Mutating a nanobody against a DUF551 domain-containing protein

The target is a DUF551 domain-containing protein from Gammaproteobacteria.

Target sequence: MNWIEIKEKYPEQWLLVEADKAHTTPSKRRHLDRISVLEQCSDGSSAFKSYREILNVFPDREYYYVHTS

Starting nanobody, numbered sequentially rather than by an antibody scheme: DVQLQESGGGLVQAGGSLRLSCAASGSIDNFFILGWWRQAPGKEREFVARILKDGVINLADSVKGRFTISIDSAENTLALQMNRLKPEDTAVYYCFAFRGSFYWGQGTQVTVSS

Here is the predicted structure of the unmutated complex.
């Protein structure tokens, strides 16, 4: 999914996501080309906790916790 | 709480095949990541394979083309089909599941003789 599709499907909530494909633009911003939604989180604190958990197991993969608003 | 139990391990000759299964106490379709790790004697744990709820599959380079990961929703199990086994595949294989936290199985021994 792209970010537009995610915001439509999961409005107004915290998510844990993995970037399956991403690249860095010439302006040094990270663009997420393909995204997997890993968890719908109840709040920012639970999203961050899940983010830390998954990064400990998969440190070489790209994760984000984000709010869709 | 989630409980995971591996089965299907054993002794096999090099070039042979094994199929591991991982049974979950809850619905396996509720997890966002399912997969397998392994640990050989005297070595660190090594990622083997995972499948995401959206169907994305990742395999370690050392098993690519030989191992296949799948979900059997009817049996509520995660499977690892291991073909063309090598002595280097000898390890304890652990299934895992992720939904907010990681859950790990007890492990099943796979031994590949030359």
């Amino acid at each position: 999914m792209n970010w537009i599709e995610i915001k439509e499907k999961y409005p107004e909530q915290w998510l844990l996501v993995e970037a399956d494909k991403a690249h860095t633009t010439p302006s040094k911003r990270r663009h997420l080309d393909r995204i997997s939604v890993l968890e719908q989180c109840s709040d920012g604190s639970s999203a961050f906790k899940s983010y830390r958990e998954i990064l400990n197991v998969f440190p070489d993969r790209e994760y984000y916790y984000v709010h869709t608003s | 709480d989630v409980q995971l139990q591996e089965s299907g391990g054993g002794l096999v000759q090099a070039g042979g095949s094994l199929r591991l299964s991982c049974a979950a106490s809850g619905s396996i379709d509720n997890f966002f990541i399912l997969g397998w790790w392994r640990q050989a004697p005297g070595k660190e744990r090594e990622f083997v394979a995972r499948i995401l709820k959206d169907g994305v599959i990742n395999l370690a380079d050392s098993v690519k083309g030989r191992f296949t990961i799948s979900i059997d929703s009817a049996e509520n199990t995660l499977a690892l089909q291991m073909n063309r086994l090598k002595p280097e595949d000898t390890a304890v294989y652990y299934c895992f599941a992720f939904r907010g936290s990681f859950y790990w199985g007890q492990g099943t021994q796979v031994t590949v003789s030359s």

Every structure and effect on binding described here is computed, not measured.

Problem 1. What does the binder mutation F102S do to predicted affinity for the target?

Solution. It raises it. In CDR3, F102 lies against target E53, I54, V57 and F58. Serine keeps only E53, but hydrogen bonds to it through both backbone and side chain. Binder I33, F96 and F98 also gain contact with target F58, V57 and E53, respectively. A small polar residue seems to suit the glutamate while letting its neighbours settle closer. This variant becomes the reference, the design on which further mutations are made.

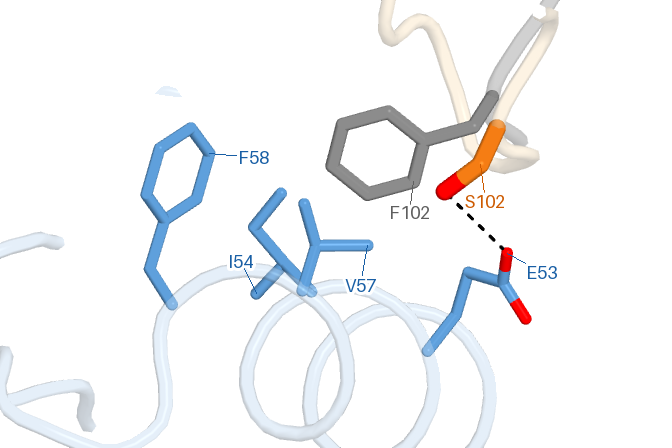
F102S beside target E53, I54, V57 and F58, with the old side chain gray, the new one orange and the target residues blue. Only one of the repeated predictions is pictured each time, with dashes for its possible hydrogen bonds; some don't hold up in repeat predictions, and the text doesn't count them.

Problem 2. State how F98L and S102D together alter the modelled interaction.

Solution. It is greatly diminished. In CDR3, F98 touches target L16, S50, E53 and I54, whereas leucine reaches only I54. D102 rests against target V57 and lacks the hydrogen bonds to E53. Both the missing ring and a negative charge near a glutamate could be costly, and this step cannot separate them. Neither mutation is kept.

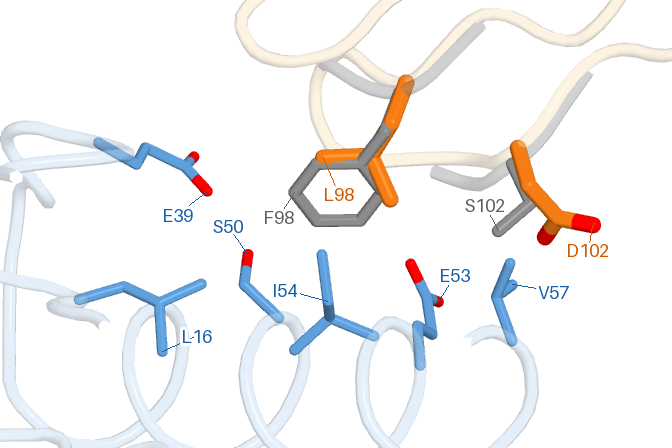
F98L and S102D with target L16, E39, S50, E53, I54 and V57.

Problem 3. Relative to the reference, is the variant with F32V, I33W, D54Y and N58Y predicted to bind more tightly or more loosely?

Solution. Far more loosely. In the reference, F32 and I33 of CDR1 cover a patch around target L38, while D54 and N58 of CDR2 hydrogen bond to target S36 and R61. The variant cannot be placed reliably on the target, so its contacts are unknown. Crowding by the larger rings is one possible cause. The reference stands.

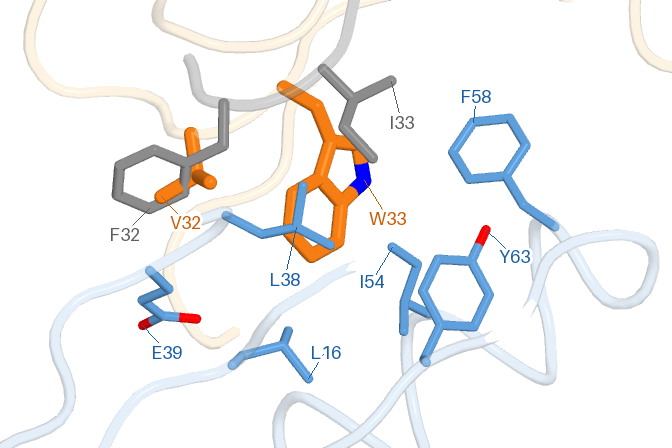
I33W and F32V with target L16, L38, E39, I54, F58 and Y63.

Problem 4. What is the net effect of F96N on computed binding?

Solution. A net loss. The ring of F96, in CDR3, sits against target V57 and F58, which asparagine only grazes. Binder S102 also loses a hydrogen bond to target E53. A short polar amide is probably a poor substitute for a ring on this hydrophobic surface. F96 stays.

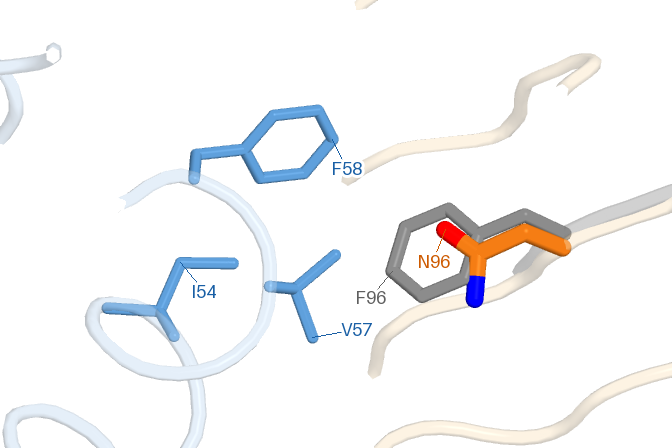
F96N with target I54, V57 and F58.

Problem 5. What do F32E, D54T, N58R and S102N together do to predicted affinity?

Solution. They lower it. E32 keeps contact with target L38 but not E39, T54 gives up the hydrogen bond to target S36, and R58 replaces a hydrogen bond to target R61 with a nearby like charge. N102 hydrogen bonds to target E53 and reaches V57. Lost bonds and charge repulsion are plausible costs, though no single mutation can be blamed. The set is discarded.

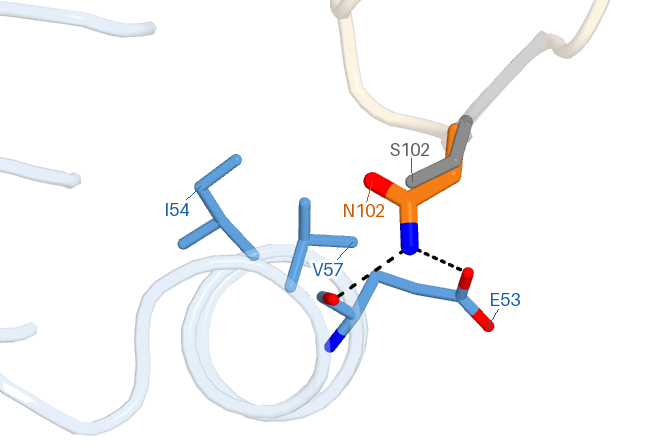
S102N, one of this step's mutations, with target E53, I54 and V57.

Problem 6. State how S102N alone alters the modelled interaction.

Solution. It is enhanced. Serine contacts only target E53, while asparagine hydrogen bonds to that residue's backbone and side chain and extends to target V57. Binder F96 gains target I54, although F98 loses target E53. The longer amide appears to add reach while remaining a good polar partner. This also implies that the other mutations of step 5 were harmful as a group. N102 enters the reference.

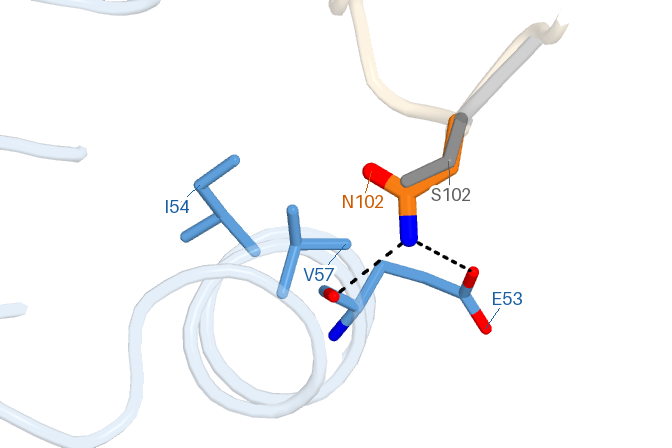
S102N with target E53, I54 and V57.

Problem 7. Is the G100D variant expected to be a tighter or a looser binder than the reference?

Solution. Looser. Glycine and aspartate at this CDR3 position both merely brush target E39, S50 and E53, so the contacts do not explain the result. A negative charge near those glutamates, or reduced backbone freedom, may contribute. The reference keeps G100.

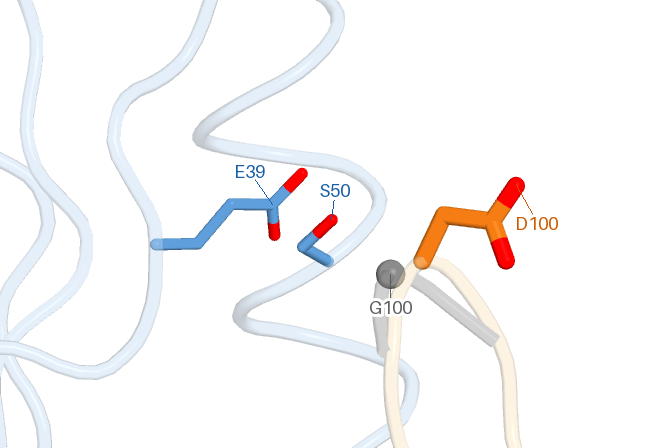
G100D with target E39 and S50.

Problem 8. What is the net effect of R50W with F98S on predicted binding?

Solution. A large net loss. R50, in CDR2, forms a salt bridge with target E18, hydrogen bonds to target Y63 and lies along target F58 and R61. F98 covers target L16, S50 and I54. No dependable model of the new complex emerges. Removing either the charge or the ring could be responsible, and both mutations are dropped.

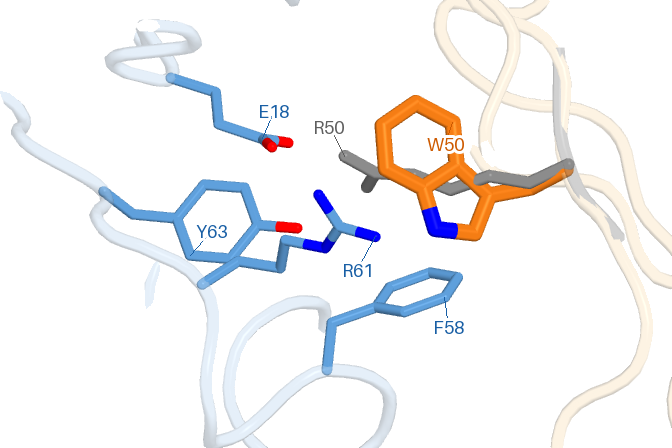
R50W laid onto the earlier design's pose, with target E18, F58, R61 and Y63.

Problem 9. What does F96L do to computed affinity?

Solution. It lowers it sharply. Leucine still meets target V57 and F58 but loses I54, and binder N102 fits less closely against target E53. Hydrophobicity alone seems insufficient here, and the shape of the ring may matter. The contacts do not explain why the penalty is larger than for asparagine in step 4. F96 is retained.

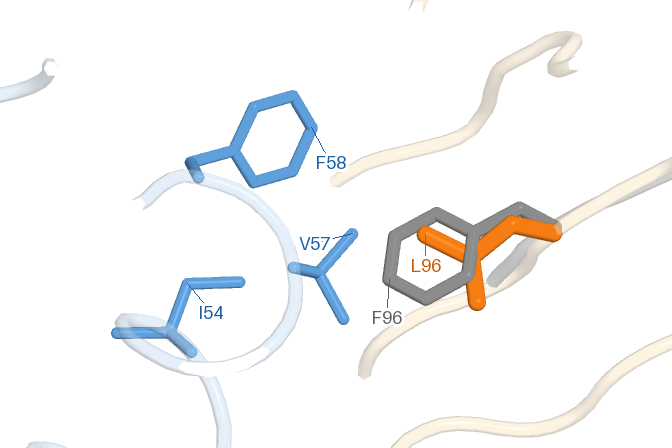
F96L with target I54, V57 and F58.

Problem 10. State how L52G alters the modelled interaction.

Solution. It is diminished. L52, in CDR2, leans on target L38, whereas glycine makes no lasting contact. Binder N58 also loses its close fit against target R61. The leucine probably supplies useful hydrophobic surface and may steady the loop. The reference is unchanged.

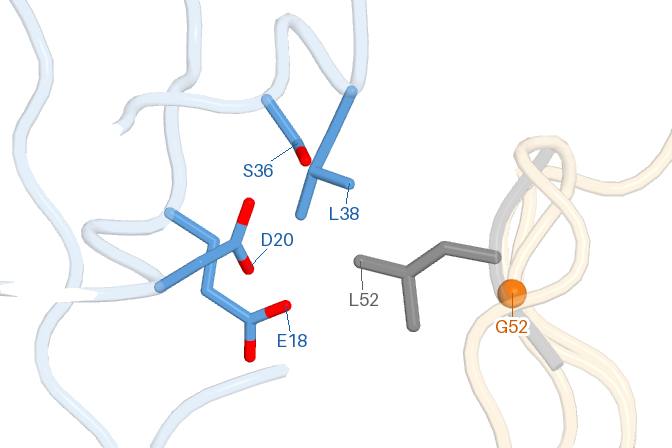
L52G with target E18, D20, S36 and L38.

Problem 11. Is the L52I variant predicted to be a tighter or a looser binder than the reference?

Solution. Neither; predicted affinity is about the same. The side chain's contact shifts from target L38 to S36. Taken with step 10, this suggests that a medium-sized hydrophobic group is useful here and that its branching matters little. L52 stays.

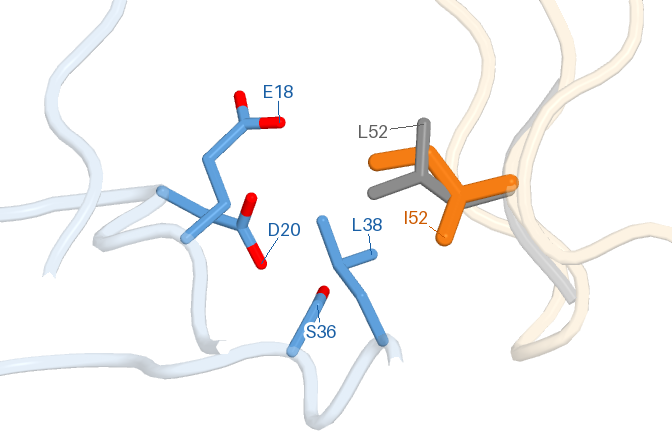
L52I with target E18, D20, S36 and L38.

Problem 12. What is the net effect of F96G on computed binding?

Solution. A large net loss. Without the side chain, the contacts with target I54, V57 and F58 disappear, and binder N102 again sits less snugly against target E53. Glycine presumably leaves a gap over the hydrophobic patch. It is not carried forward.

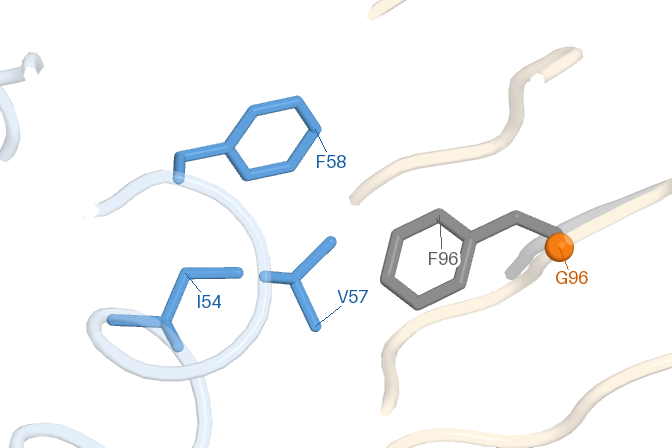
F96G with target I54, V57 and F58.

Problem 13. What do F32A, V56I, F98W and G100D together do to predicted affinity?

Solution. They raise it. A32 keeps target L38 and lets go of E39. In CDR2, V56 hardly reaches the target, while isoleucine meets target D20 and R34. W98 adds target E53 to the old ring's contacts, and D100 remains marginal. Binder S101 gains a hydrogen bond to target E53, while R50, L52 and F96 lose their links to target Y63, L38 and I54, respectively. Since G100D alone was unfavorable, the gain probably comes from among the other mutations, but none is isolated. All four enter the reference.

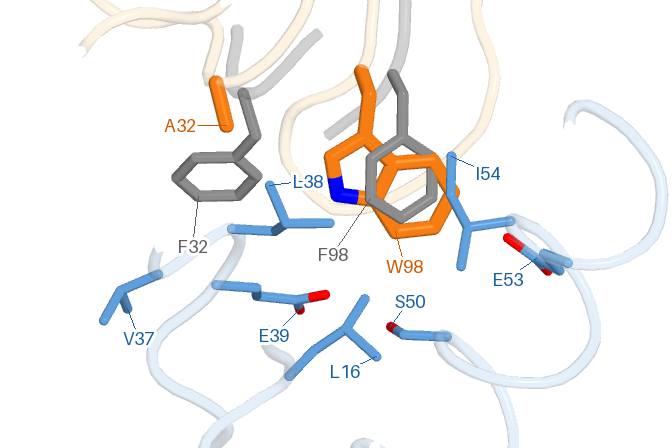
F98W and F32A with target L16, L38, E39, S50, E53 and I54.

Problem 14. State how A32E, L52F, N58D and D100T together alter the modelled interaction.

Solution. It is greatly diminished. E32 touches target L38 as alanine did, and F52 spreads over target E18, S36 and L38, where leucine made little contact. D58 forms a salt bridge with target R61, and T100 gains a hydrogen bond to target E39. Against this, binder D54 loses its hydrogen bond to target S36, and I56 loses target D20. The new ring may displace its CDR2 neighbours, but the contacts do not account for so large a drop. The reference stands.

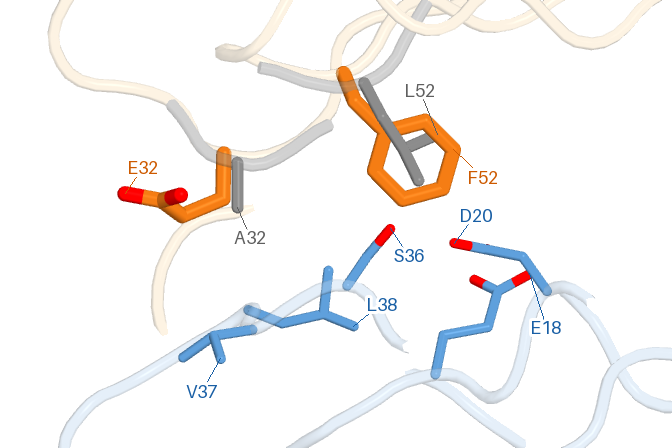
L52F and A32E with target E18, D20, S36, V37 and L38.

Problem 15. Is the L34T variant expected to bind more tightly or more loosely than the reference?

Solution. Neither; its computed affinity roughly matches. Neither leucine nor threonine at this CDR1 position makes a persistent contact with the target, which is probably why the mutation matters so little. L34 is kept.

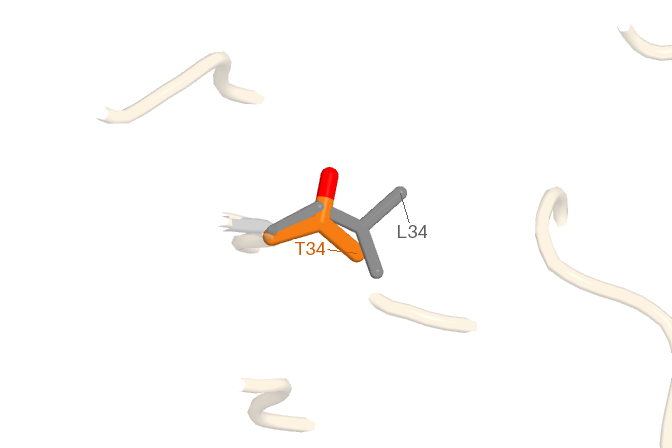
L34T, with no target residue near enough to be drawn.

Problem 16. What is the net effect of R50W alone on predicted binding?

Solution. A large net loss. Arginine pairs with target E18 and lies against target F58 and R61, whereas the tryptophan variant has no trustworthy placement. A bulky neutral ring cannot form the salt bridge and may not fit the space. Arginine therefore seems valuable despite the like charge of target R61. This mutation could suffice to explain step 8, though that does not show F98S to be harmless. R50 stays.

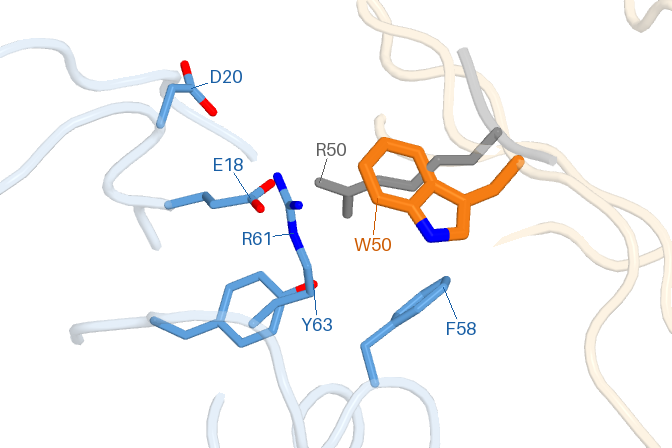
R50W with target E18, D20, F58, R61 and Y63.

Problem 17. What does F96I do to computed affinity?

Solution. It lowers it. Isoleucine holds on to target F58 but not V57. Binder W37, in the framework, loses target F58, and N102 loses its hydrogen bond to the backbone of target E53, although R50 regains its bond to target Y63. Again, a smaller side chain seems unable to stand in for the flat ring. The reference keeps F96.

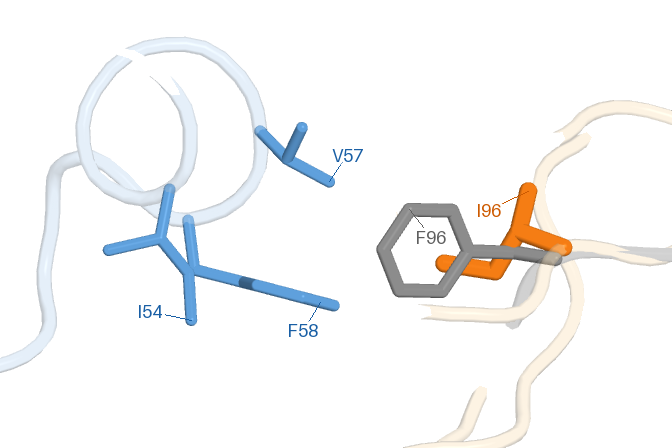
F96I with target I54, V57 and F58.

Problem 18. State how W98F and D100S together alter the modelled interaction.

Solution. It is enhanced. F98 retains target L16, S50 and I54 and exchanges E53 for E39. Where D100 only skimmed the surface, serine hydrogen bonds to target E39 through both backbone and side chain. Binder R50, L52 and F96 recover target Y63, L38 and I54, while S101 loses its bond to target E53. A neutral hydroxyl plausibly suits this acidic spot, and the smaller ring may ease the fit, but their shares cannot be separated. Both are kept.

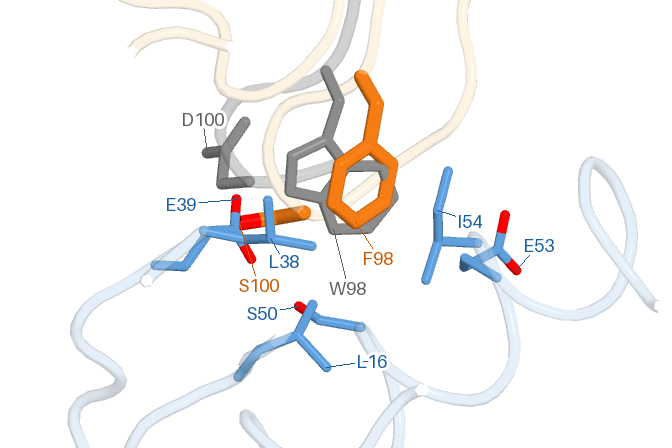
W98F and D100S with target L16, L38, E39, S50, E53 and I54.

The design from step 18 is the best overall. It differs from the starting nanobody by F32A, V56I, G100S and F102N, and is predicted to bind far better.

Final sequence: DVQLQESGGGLVQAGGSLRLSCAASGSIDNFAILGWWRQAPGKEREFVARILKDGIINLADSVKGRFTISIDSAENTLALQMNRLKPEDTAVYYCFAFRSSNYWGQGTQVTVSS

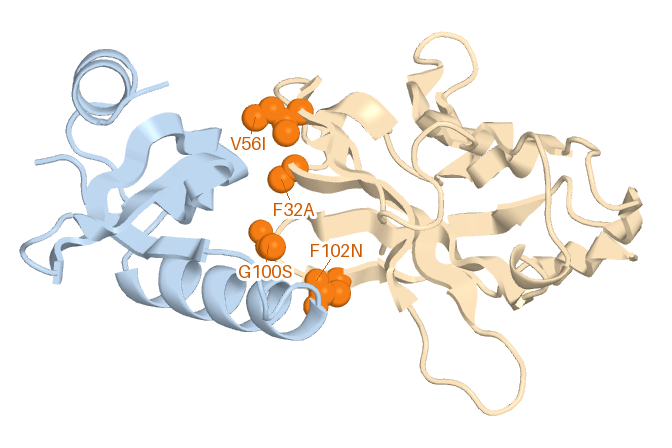
The whole final complex, with the target pale blue, the binder pale orange and the side chains that differ from the start as orange spheres.

The predictions favor a binder that covers the target's hydrophobic L16, L38, I54, V57 and F58 with well-fitted nonpolar side chains. On the binder, phenylalanine at 96 outperforms every replacement tried, and each improved design has an aromatic ring at 98. I33 and the framework residues W37, F47 and W104 complete this surface, though none was tested alone. Position 52 accepts leucine or isoleucine, while A32 and I56 are supported only as part of a group.

Around that core, the predictions favor polar partners for the target's glutamates: binder R50 for target E18, asparagine at 102 for target E53, and probably serine at 100 for target E39. Binder D54 and N58 add hydrogen bonds to target S36 and R61. The mutations to avoid, on these predictions, are tryptophan at binder position 50, glycine at 52, smaller side chains at 96, and aspartate at 100, where it faces an already acidic surface.